# Mutating a nanobody against a FimD/PapC C-terminal domain

A surface of strands and loops that mixes charged side chains, nonpolar patches and backbone peptide groups poses a problem of compensation. Polar groups that a binder covers lose their water and need new partners, while nonpolar groups need a close fit. The target here, a FimD/PapC C-terminal domain-containing protein from an unclassified Lysobacter, presented such a surface to a nanobody of 113 residues. All structures and binding outcomes below were in silico predictions, not measurements.

Target sequence: MRFSIQKIRAAVLILHDAAGQALPVGTRVHGPGGTDAVVGYDGEVYLESLQDHNDLRIDTPAGACRVRFDYPAHAQGIARIGPLSCAAQVSP

Starting nanobody: QVQLVESGGGLVQPGRSLRLSCAASGYTITYQYMAWYRQAPGKQRELVASIWSSGTANYADSVKGRFTISRDNGKNTVYLQMNSLKPEDTAVYYCNVNDSGYWGQGTQVTVSS

Predicted complex (target, then binder):
């Protein structure tokens, strides 16, 4: 069996709610290309195949939210990005 | 607690300029996608301008060439420079993070002769 290894834009995102608290362990993050990831301790989630501009949906107990962020242009290996605020909807 | 406070609005004559500020507190905007929206009476809220953490900006067609969005991560602040203001720009202007559903009170801009 042949395996192909490609360079992957990978990062650990640090995800917080609007109050500045880390998102709960087990929170589902919808990653690029339909790959899902799960938030671990301290709001951290590992993702691969990130784009220059990223727009990810996150399913929290308070509801769905999104984070939009850039992958660092100079990154080598696994970047750390955040904290990113993922606030649930609050209507005016 | 994250707070976004808009300021800099006012009553101005057509052709004049205003600079809006969005000061964030309780959180850093360094990695955040930020946007300005506006809502005029009887109209839907519309995106005016947005900016990625890299500084790449996008604008509604109605404001291109007149408005400039910018960010200063060191001051935790996003700006909207509004030049050549028209009566059609009259609205409440809102700052927003990550296109969330969170909306503050905004800042009123009124352009009237």
């Amino acid at each position: 069996m042949r395996f192909s290894i490609q360079k992957i834009r990978a990062a650990v995102l640090i995800l917080h709610d609007a109050a500045g608290q880390a998102l709960p362990v087990g929170t589902r993050v919808h990653g690029p290309g339909g790959t899902d990831a799960v938030v671990g301790y301290d709001g951290e989630v590992y993702l691969e195949s990130l784009q220059d501009h990223n727009d990810l949906r996150i399913d929290t107990p308070a509801g769905a939210c999104r984070v939009r962020f850039d992958y660092p242009a100079h990154a080598q290996g696994i970047a750390r990005i955040g904290p990113l605020s993922c606030a649930a909807q609050v209507s005016p | 607690q994250v707070q976004l406070v808009e300021s800099g609005g006012g009553l101005v004559q057509p052709g004049r300029s205003l600079r809006l500020s969005c000061a964030a507190s309780g959180y850093t905007i360094t990695y955040q996608y930020m946007a300005w929206y506006r809502q005029a009476p009887g109209k839907q809220r519309e995106l005016v301008a947005s900016i990625w953490s890299s500084g790449t900006a996008n604008y509604a067609d109605s404001v291109k060439g007149r408005f400039t969005i910018s960010r200063d991560n060191g001051k935790n602040t996003v700006y909207l420079q509004m030049n050549s203001l028209k009566p059609e720009d009259t609205a409440v202007y809102y700052c927003n993070v990550n296109d969330s559903g969170y909306w503050g009170q905004g800042t009123q801009v009124t352009v009237s002769s």

Numbering runs sequentially along each chain and follows no antibody scheme. Each variant was made from, and compared with, the parent sequence, meaning the best design up to that point.

## Asp99 to Gly

The binder's Asp99, in CDR3, packed against the target's Arg68 and formed a salt bridge with it. The binder bearing glycine here was predicted to stick less well than the parent sequence. No reliable complex emerged, but the lost charge pair and a more flexible loop were plausible causes.

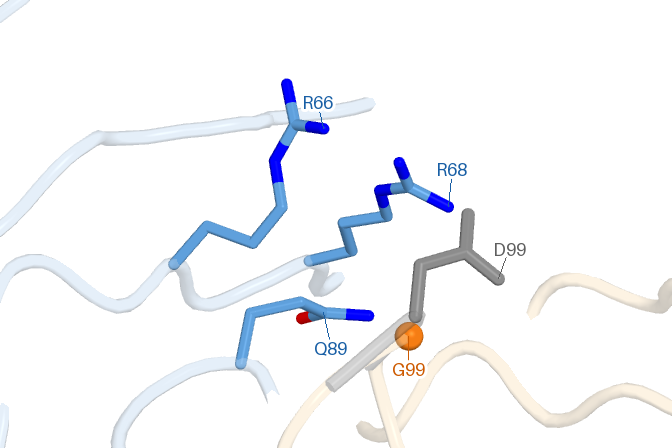
Asp99 to Gly near the target's Arg66, Arg68 and Gln89, with the old side chain gray, the new one orange and target residues blue. Here and below, any dashes link polar atoms that lie close in one sampled model; the text counts only contacts that most of the models share.

## Ser54 to Asn and Gly101 to Thr

The binder's Ser54, in CDR2, hydrogen-bonded to the target's Asp70 through both backbone and side chain. Gly101, in CDR3, only grazed target residues Gln89 to Ser91. After both mutations, the binder was expected to bind more loosely. Its position was uncertain, and neither mutation could be blamed individually.

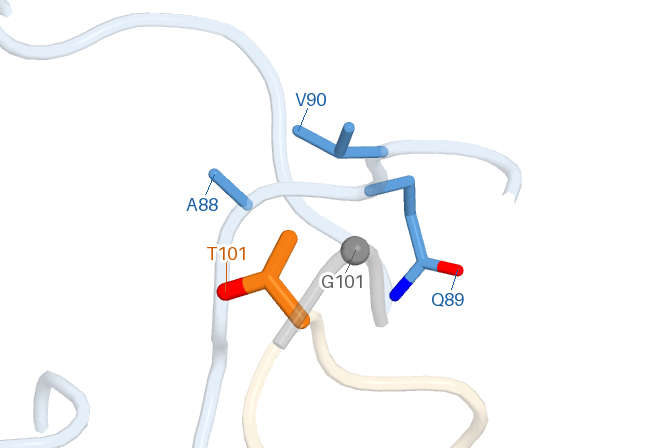
Gly101 to Thr beside the target's Ala88, Gln89 and Val90.

## Tyr31 to Arg and Tyr33 to Leu

In CDR1, Tyr31 rested on the target's Ile81 and Gly82, while Tyr33 packed against and hydrogen-bonded to the target's Arg68. The variant showed a predicted loss in affinity and no dependable binding geometry. Removing two aromatic faces may have cost packing, although their separate effects were unknown.

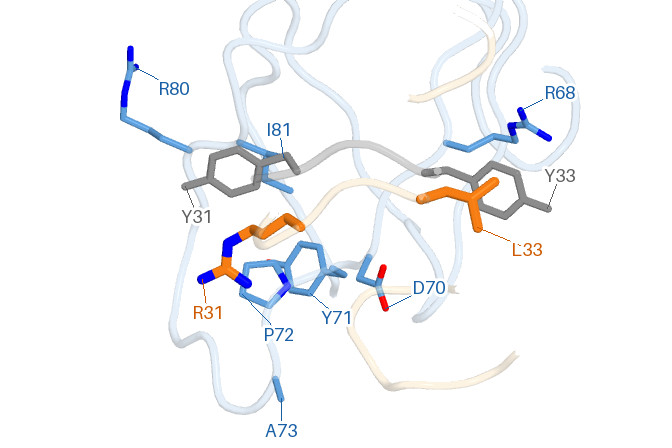
Tyr31 to Arg and Tyr33 to Leu, with target residues including Arg68, Asp70 and Ile81.

## Trp52 to Asn

The binder's Trp52, in CDR2, lay across the target's His53, Asn54, Arg68, Phe69 and Asp70. With asparagine there, the modelled interaction suffered greatly. The complex could not be placed with confidence; presumably a small amide could not cover the surface spanned by an indole.

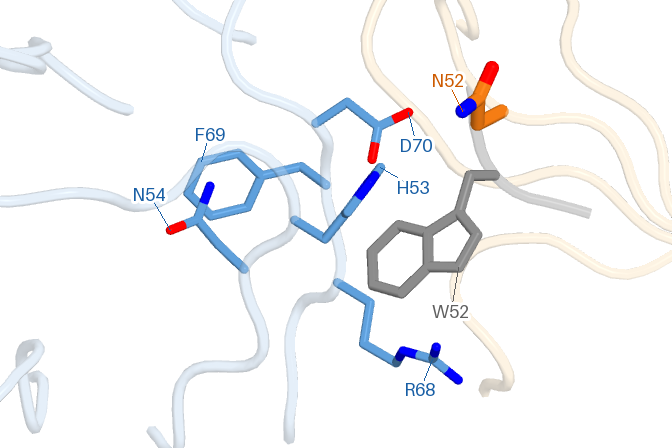
Trp52 to Asn beside the target's His53, Asn54 and Arg68 to Asp70.

## Trp52 to Tyr

This mutation put a smaller aromatic ring in place of the indole that stretched from the target's His53 to Asp70. Predicted binding deteriorated, again without a trustworthy structure. The loss was milder than with asparagine, suggesting that a ring substituted partly for tryptophan in this background.

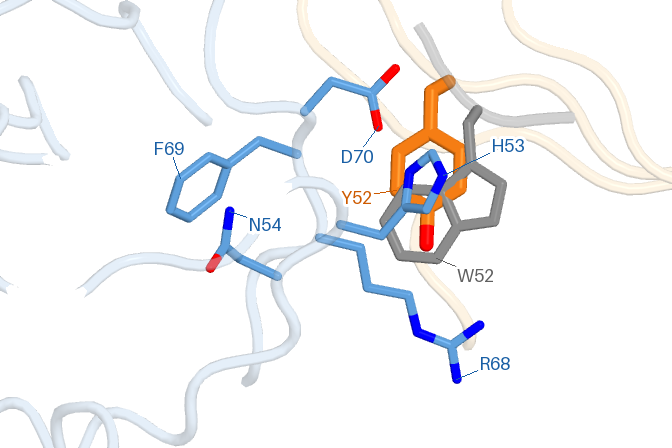
Trp52 to Tyr beside the target's His53, Asn54 and Arg68 to Asp70.

## Trp52 to Gln and Gly101 to Thr

Glutamine replaced the same broadly packed indole, and threonine replaced the glycine at the edge of the interface. With both in place, computed binding was far weaker than for the parent sequence, and no clear arrangement was found. The earlier single mutations made loss of tryptophan a likely cause, though Thr101 was never tested alone.

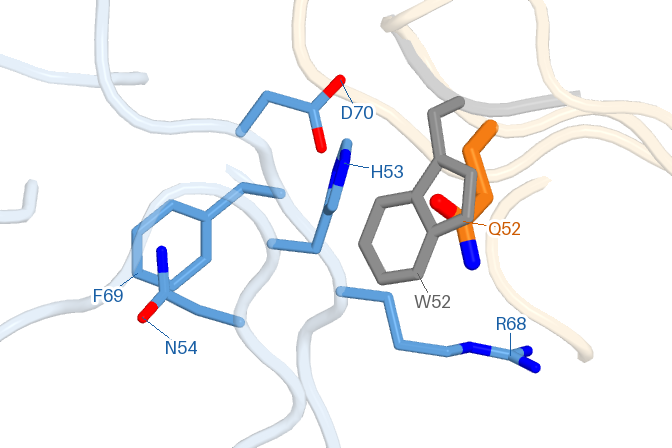
Trp52 to Gln, with the target's His53, Asn54 and Arg68 to Asp70.

## Asn98 to Val

The binder's Asn98, in CDR3, packed on the target's Val67 and hydrogen-bonded to the backbone at Arg68 and Ser85. The binder bearing valine was predicted to stick better, and it became the parent sequence.

Valine itself scarcely reached the target's Arg68, but the nanobody shifted. Its Asp99 now packed on Arg66 and hydrogen-bonded to the target backbone at Arg68 and Ala87. Meanwhile, binder Val2 left target Ala18, and binder Gln32 lost its bond to target Pro83. The gain probably came from the new seating of Asp99.

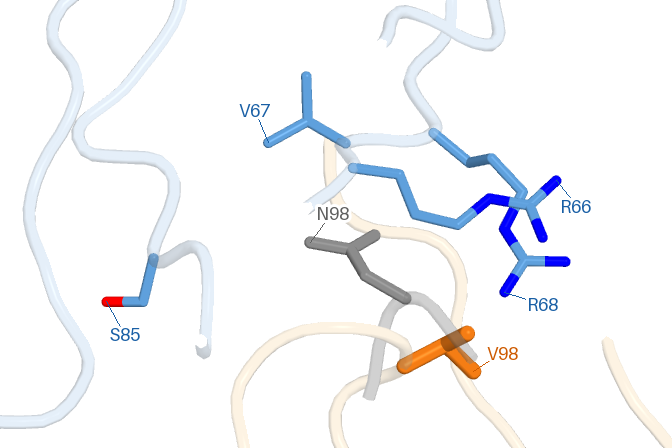
Asn98 to Val near the target's Arg66, Val67, Arg68 and Ser85.

## Tyr27 to His and Tyr33 to Trp

In the shifted complex, Tyr27 of CDR1 packed on the target's Ser85 and hydrogen-bonded to its backbone, while Tyr33 packed on the target's Arg68. After these mutations, the binder was expected to bind more tightly, and both were carried forward.

His27 kept the packing without the hydrogen bond, and binder Gln32 gained a bond to the Ser85 backbone. Trp33 extended over the target's Arg68, Phe69 and Asp70 and hydrogen-bonded to Asp70, while binder Trp52 gave up Arg68 and Phe69. The larger ring may have helped, but neither mutation was isolated.

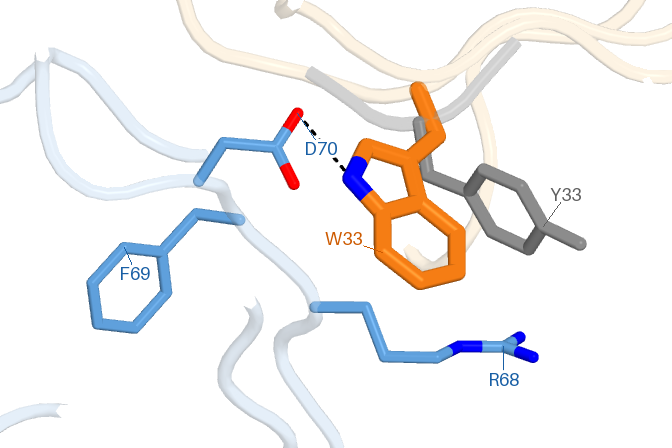
Tyr33 to Trp against the target's Arg68, Phe69 and Asp70.

## Tyr31 to Ser and Ser53 to Glu

The binder's Tyr31 covered the target's Ile81 and Gly82, and its Ser53, in CDR2, hydrogen-bonded to the side chain and backbone of the target's Asp70. The variant showed a large predicted loss in affinity and no credible complex. Lost packing or repulsion between glutamate and Asp70 could each have contributed.

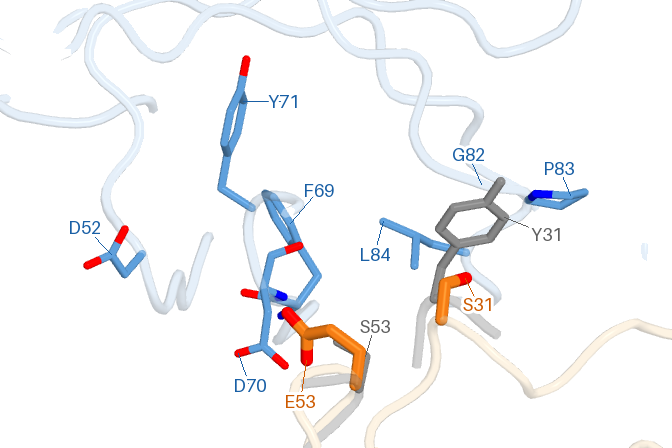
Tyr31 to Ser and Ser53 to Glu, laid onto the earlier design's pose, with target residues including Asp70, Gly82 and Pro83.

## Gln32 to Ser and Asp99 to Asn

Gln32, in CDR1, packed on the target's Leu84 and bonded to the Ser85 backbone. Binder Asp99 held its salt bridge to the target's Arg68, along with contacts to Arg66, Val67 and Ala87. The modelled interaction suffered severely, leaving the geometry unresolved. Serine may have been too short, and neutral asparagine could not form the salt bridge; the two effects were inseparable.

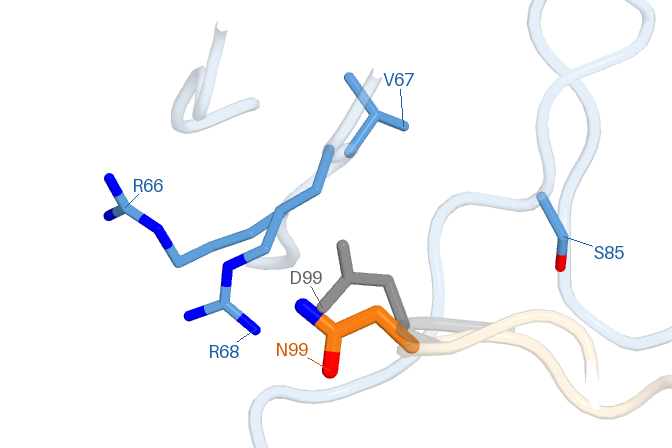
Asp99 to Asn near the target's Arg66, Val67, Arg68 and Ser85.

## Val98 to Asn

The binder's Val98 made only glancing contact with the target's Arg68. When asparagine was restored, predicted binding deteriorated.

The nanobody shifted, and Asn98 regained Val67 and the target backbone at Arg68 and Ser85. Binder Val2 returned to target Ala18. However, Gln32 lost its bond to the target's Ser85, and Trp33 lost its Phe69 packing and Asp70 hydrogen bond. These losses apparently outweighed the recovered contacts.

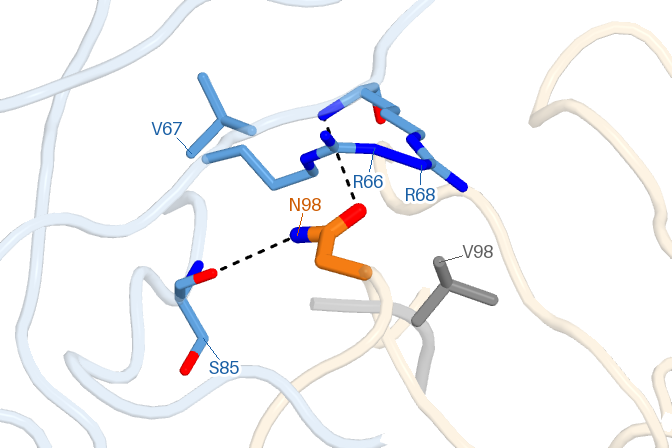
Val98 to Asn near the target's Arg66, Val67, Arg68 and Ser85.

## Tyr31 to His and Ser100 to Ile

Binder Tyr31 lay on the target's Ile81 and Gly82, and Ser100, in CDR3, packed on the target's Ser85. With histidine and isoleucine in place, computed binding was much weaker. No convincing structure showed whether the smaller ring or the bulkier CDR3 residue was responsible.

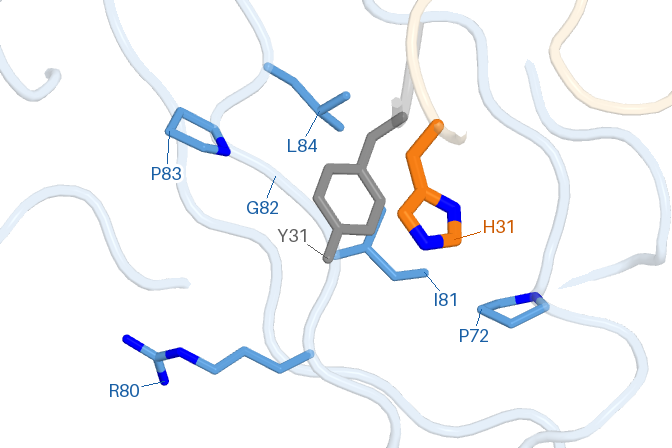
Tyr31 to His, with target residues including Ile81, Gly82 and Pro83.

## Asp99 to Gly in the Val98 background

The binder's Asp99 now engaged the target's Arg66, Val67 and Ala87 as well as Arg68. The binder bearing glycine was predicted to stick far less well, and its placement was unreliable. The penalty exceeded that in the starting design, consistent with more of the interface depending on this aspartate.

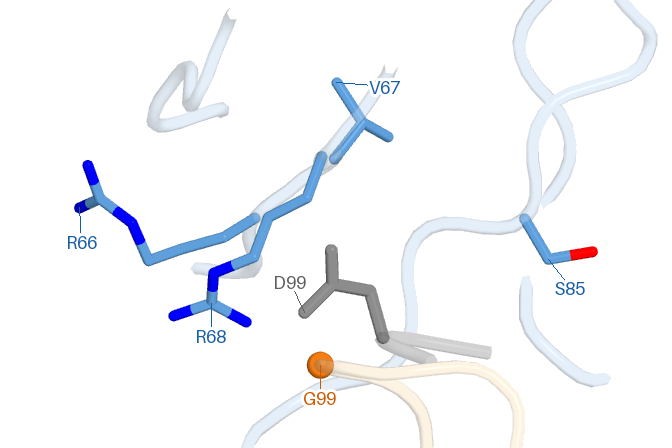
Asp99 to Gly near the target's Arg66, Val67, Arg68 and Ser85.

## Ser53 to Asn

The binder's Ser53 hydrogen-bonded to both the carboxylate and the backbone of the target's Asp70. After mutation to asparagine, the binder was expected to bind more loosely.

Asn53 packed on the target's Phe69 and Asp70 and kept the bonds involving backbone, but the bond between side chains disappeared. Binder Ser54 gained a bond to Asp70, while Trp33 stopped packing on it. A short hydroxyl probably fitted this spot better than an amide.

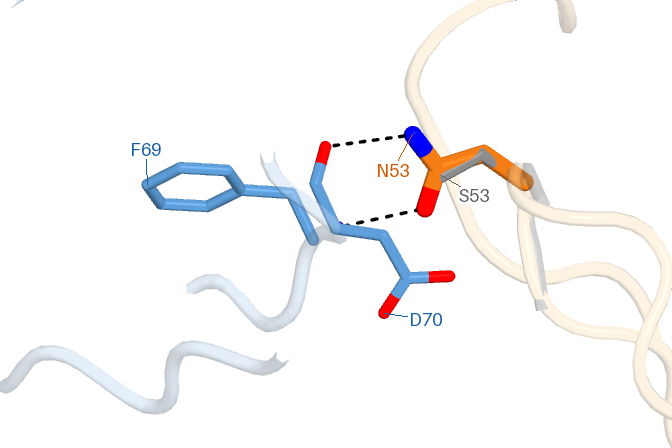
Ser53 to Asn beside the target's Phe69 and Asp70.

## Ser100 to Thr

The binder's Ser100 packed on the target's Ser85, and threonine added just a methyl group. The variant showed a large predicted loss in affinity.

Thr100 only brushed the target's Ser85 and Gln89, and neighbouring binder Asp99 lost its Val67 packing and its backbone bond to Ala87. New packing by binder Tyr31 and Trp103 did not compensate. Branching close to the backbone may have disturbed the fit of CDR3.

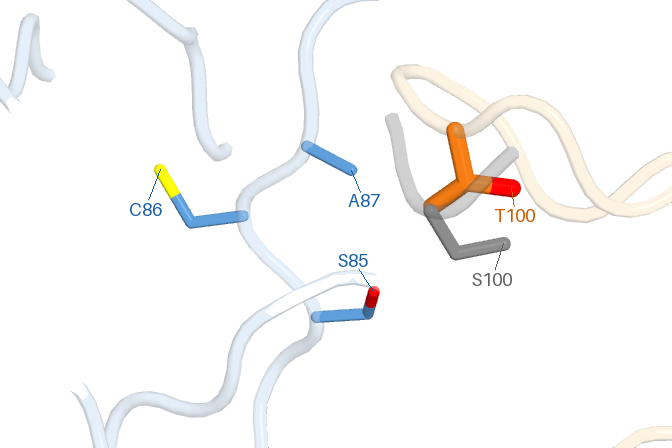
Ser100 to Thr beside the target's Ser85, Cys86 and Ala87.

## Gln32 to Asn and Val98 to Asn

Binder Gln32 packed on the target's Leu84 and bonded to the Ser85 backbone, while Val98 just reached the target's Arg68. The modelled interaction benefited from the two mutations, and this variant became the parent sequence.

The nanobody shifted. Asn32 kept Leu84 and bonded to the target backbone at both Pro83 and Ser85. Asn98 packed on Val67 and Arg68 and bonded to the backbone at Arg68 and Ser85. Binder Val2 regained target Ala18, although Trp33 left Phe69 and Asp70.

This sequence differed from the unfavorable Val98 to Asn variant only at position 32, so Asn32 made the difference. Its shorter side chain probably let both amides engage the target backbone at once.

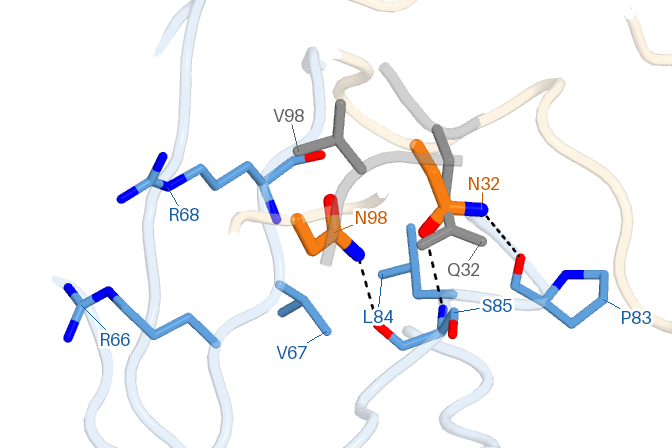
Gln32 to Asn and Val98 to Asn, with the target's Arg66 to Arg68 and Pro83 to Ser85.

## Trp52 to Tyr in the Asn32 background

The binder's Trp52 again spanned the target's His53, Asn54, Arg68, Phe69 and Asp70. With tyrosine there, predicted binding deteriorated sharply. Tyr52 kept most of these partners but missed Asn54, and binder Asn98 stopped packing on Arg68. The indole's greater reach seemed to matter, although these small changes hardly explained so large a loss.

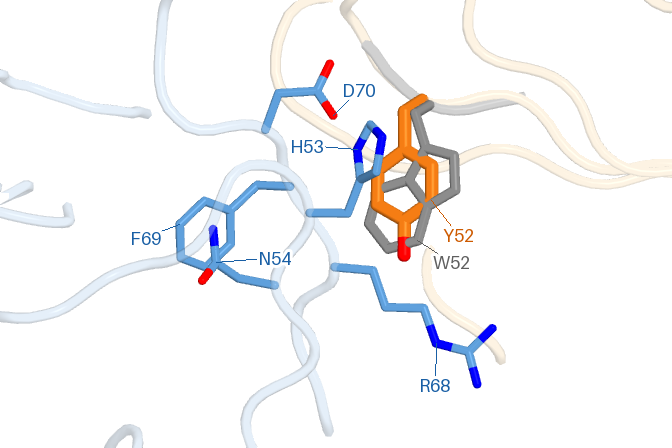
Trp52 to Tyr against the target's His53, Asn54 and Arg68 to Asp70.

## Tyr31 to Val and Asn98 to Pro

Binder Tyr31 packed on the target's Ile81 and Gly82, and Asn98 linked the target backbone at Arg68 and Ser85. With valine and proline in place, computed binding was far weaker, and no firm orientation emerged. Proline lacks the amide side chain and constrains a loop, while valine offers less surface than tyrosine; either could have mattered.

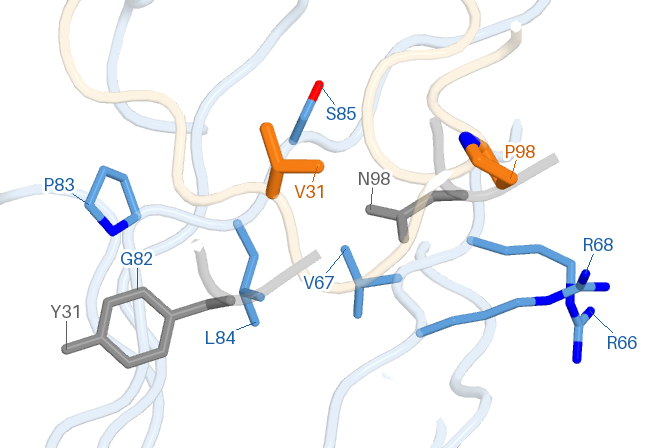
Asn98 to Pro and Tyr31 to Val, laid onto the earlier design's pose, with target residues including Arg68, Gly82 and Ser85.

## The resulting design

The best design was the Gln32 to Asn, Val98 to Asn variant. Position 98 had reverted, so the net mutations were Tyr27 to His, Gln32 to Asn and Tyr33 to Trp, all in CDR1. Its interface was modelled confidently, and its predicted binding was far better than at the start.

Final sequence: QVQLVESGGGLVQPGRSLRLSCAASGHTITYNWMAWYRQAPGKQRELVASIWSSGTANYADSVKGRFTISRDNGKNTVYLQMNSLKPEDTAVYYCNVNDSGYWGQGTQVTVSS

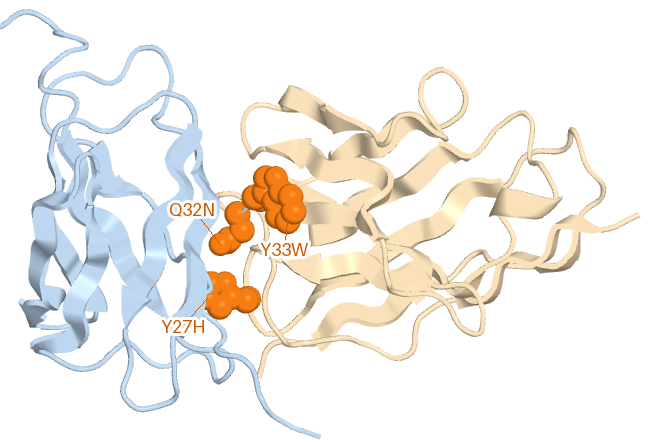
The whole final complex, with the target pale blue, the binder pale orange and side chains that differ from the start as orange spheres.

## What this target wants from a binder

The predictions favored a large aromatic group and an acid around the target's Arg68: binder Trp52 for broad packing and Asp99 for the salt bridge. The target's Asp70 was suited by small hydroxyl groups, with better evidence for binder Ser53 than for Ser54. The target backbone at Arg68, Pro83 and Ser85 was best met by short amides, Asn32 and Asn98, although valine was preferred at 98 while position 32 held glutamine.

His27 and Trp33 were favored as a pair, packing on the target's Pro83 to Ser85 and on Arg68, respectively. Tyr31, over the target's Ile81 and Gly82, appeared worth keeping, though it was only ever replaced alongside another mutation.

The predictions argued against shrinking Trp52, removing the Asp99 side chain, enlarging Ser53 or putting a branched residue at position 100. They also favored judging positions 32 and 98 together, since a change at one could reseat the nanobody and alter what the other reached.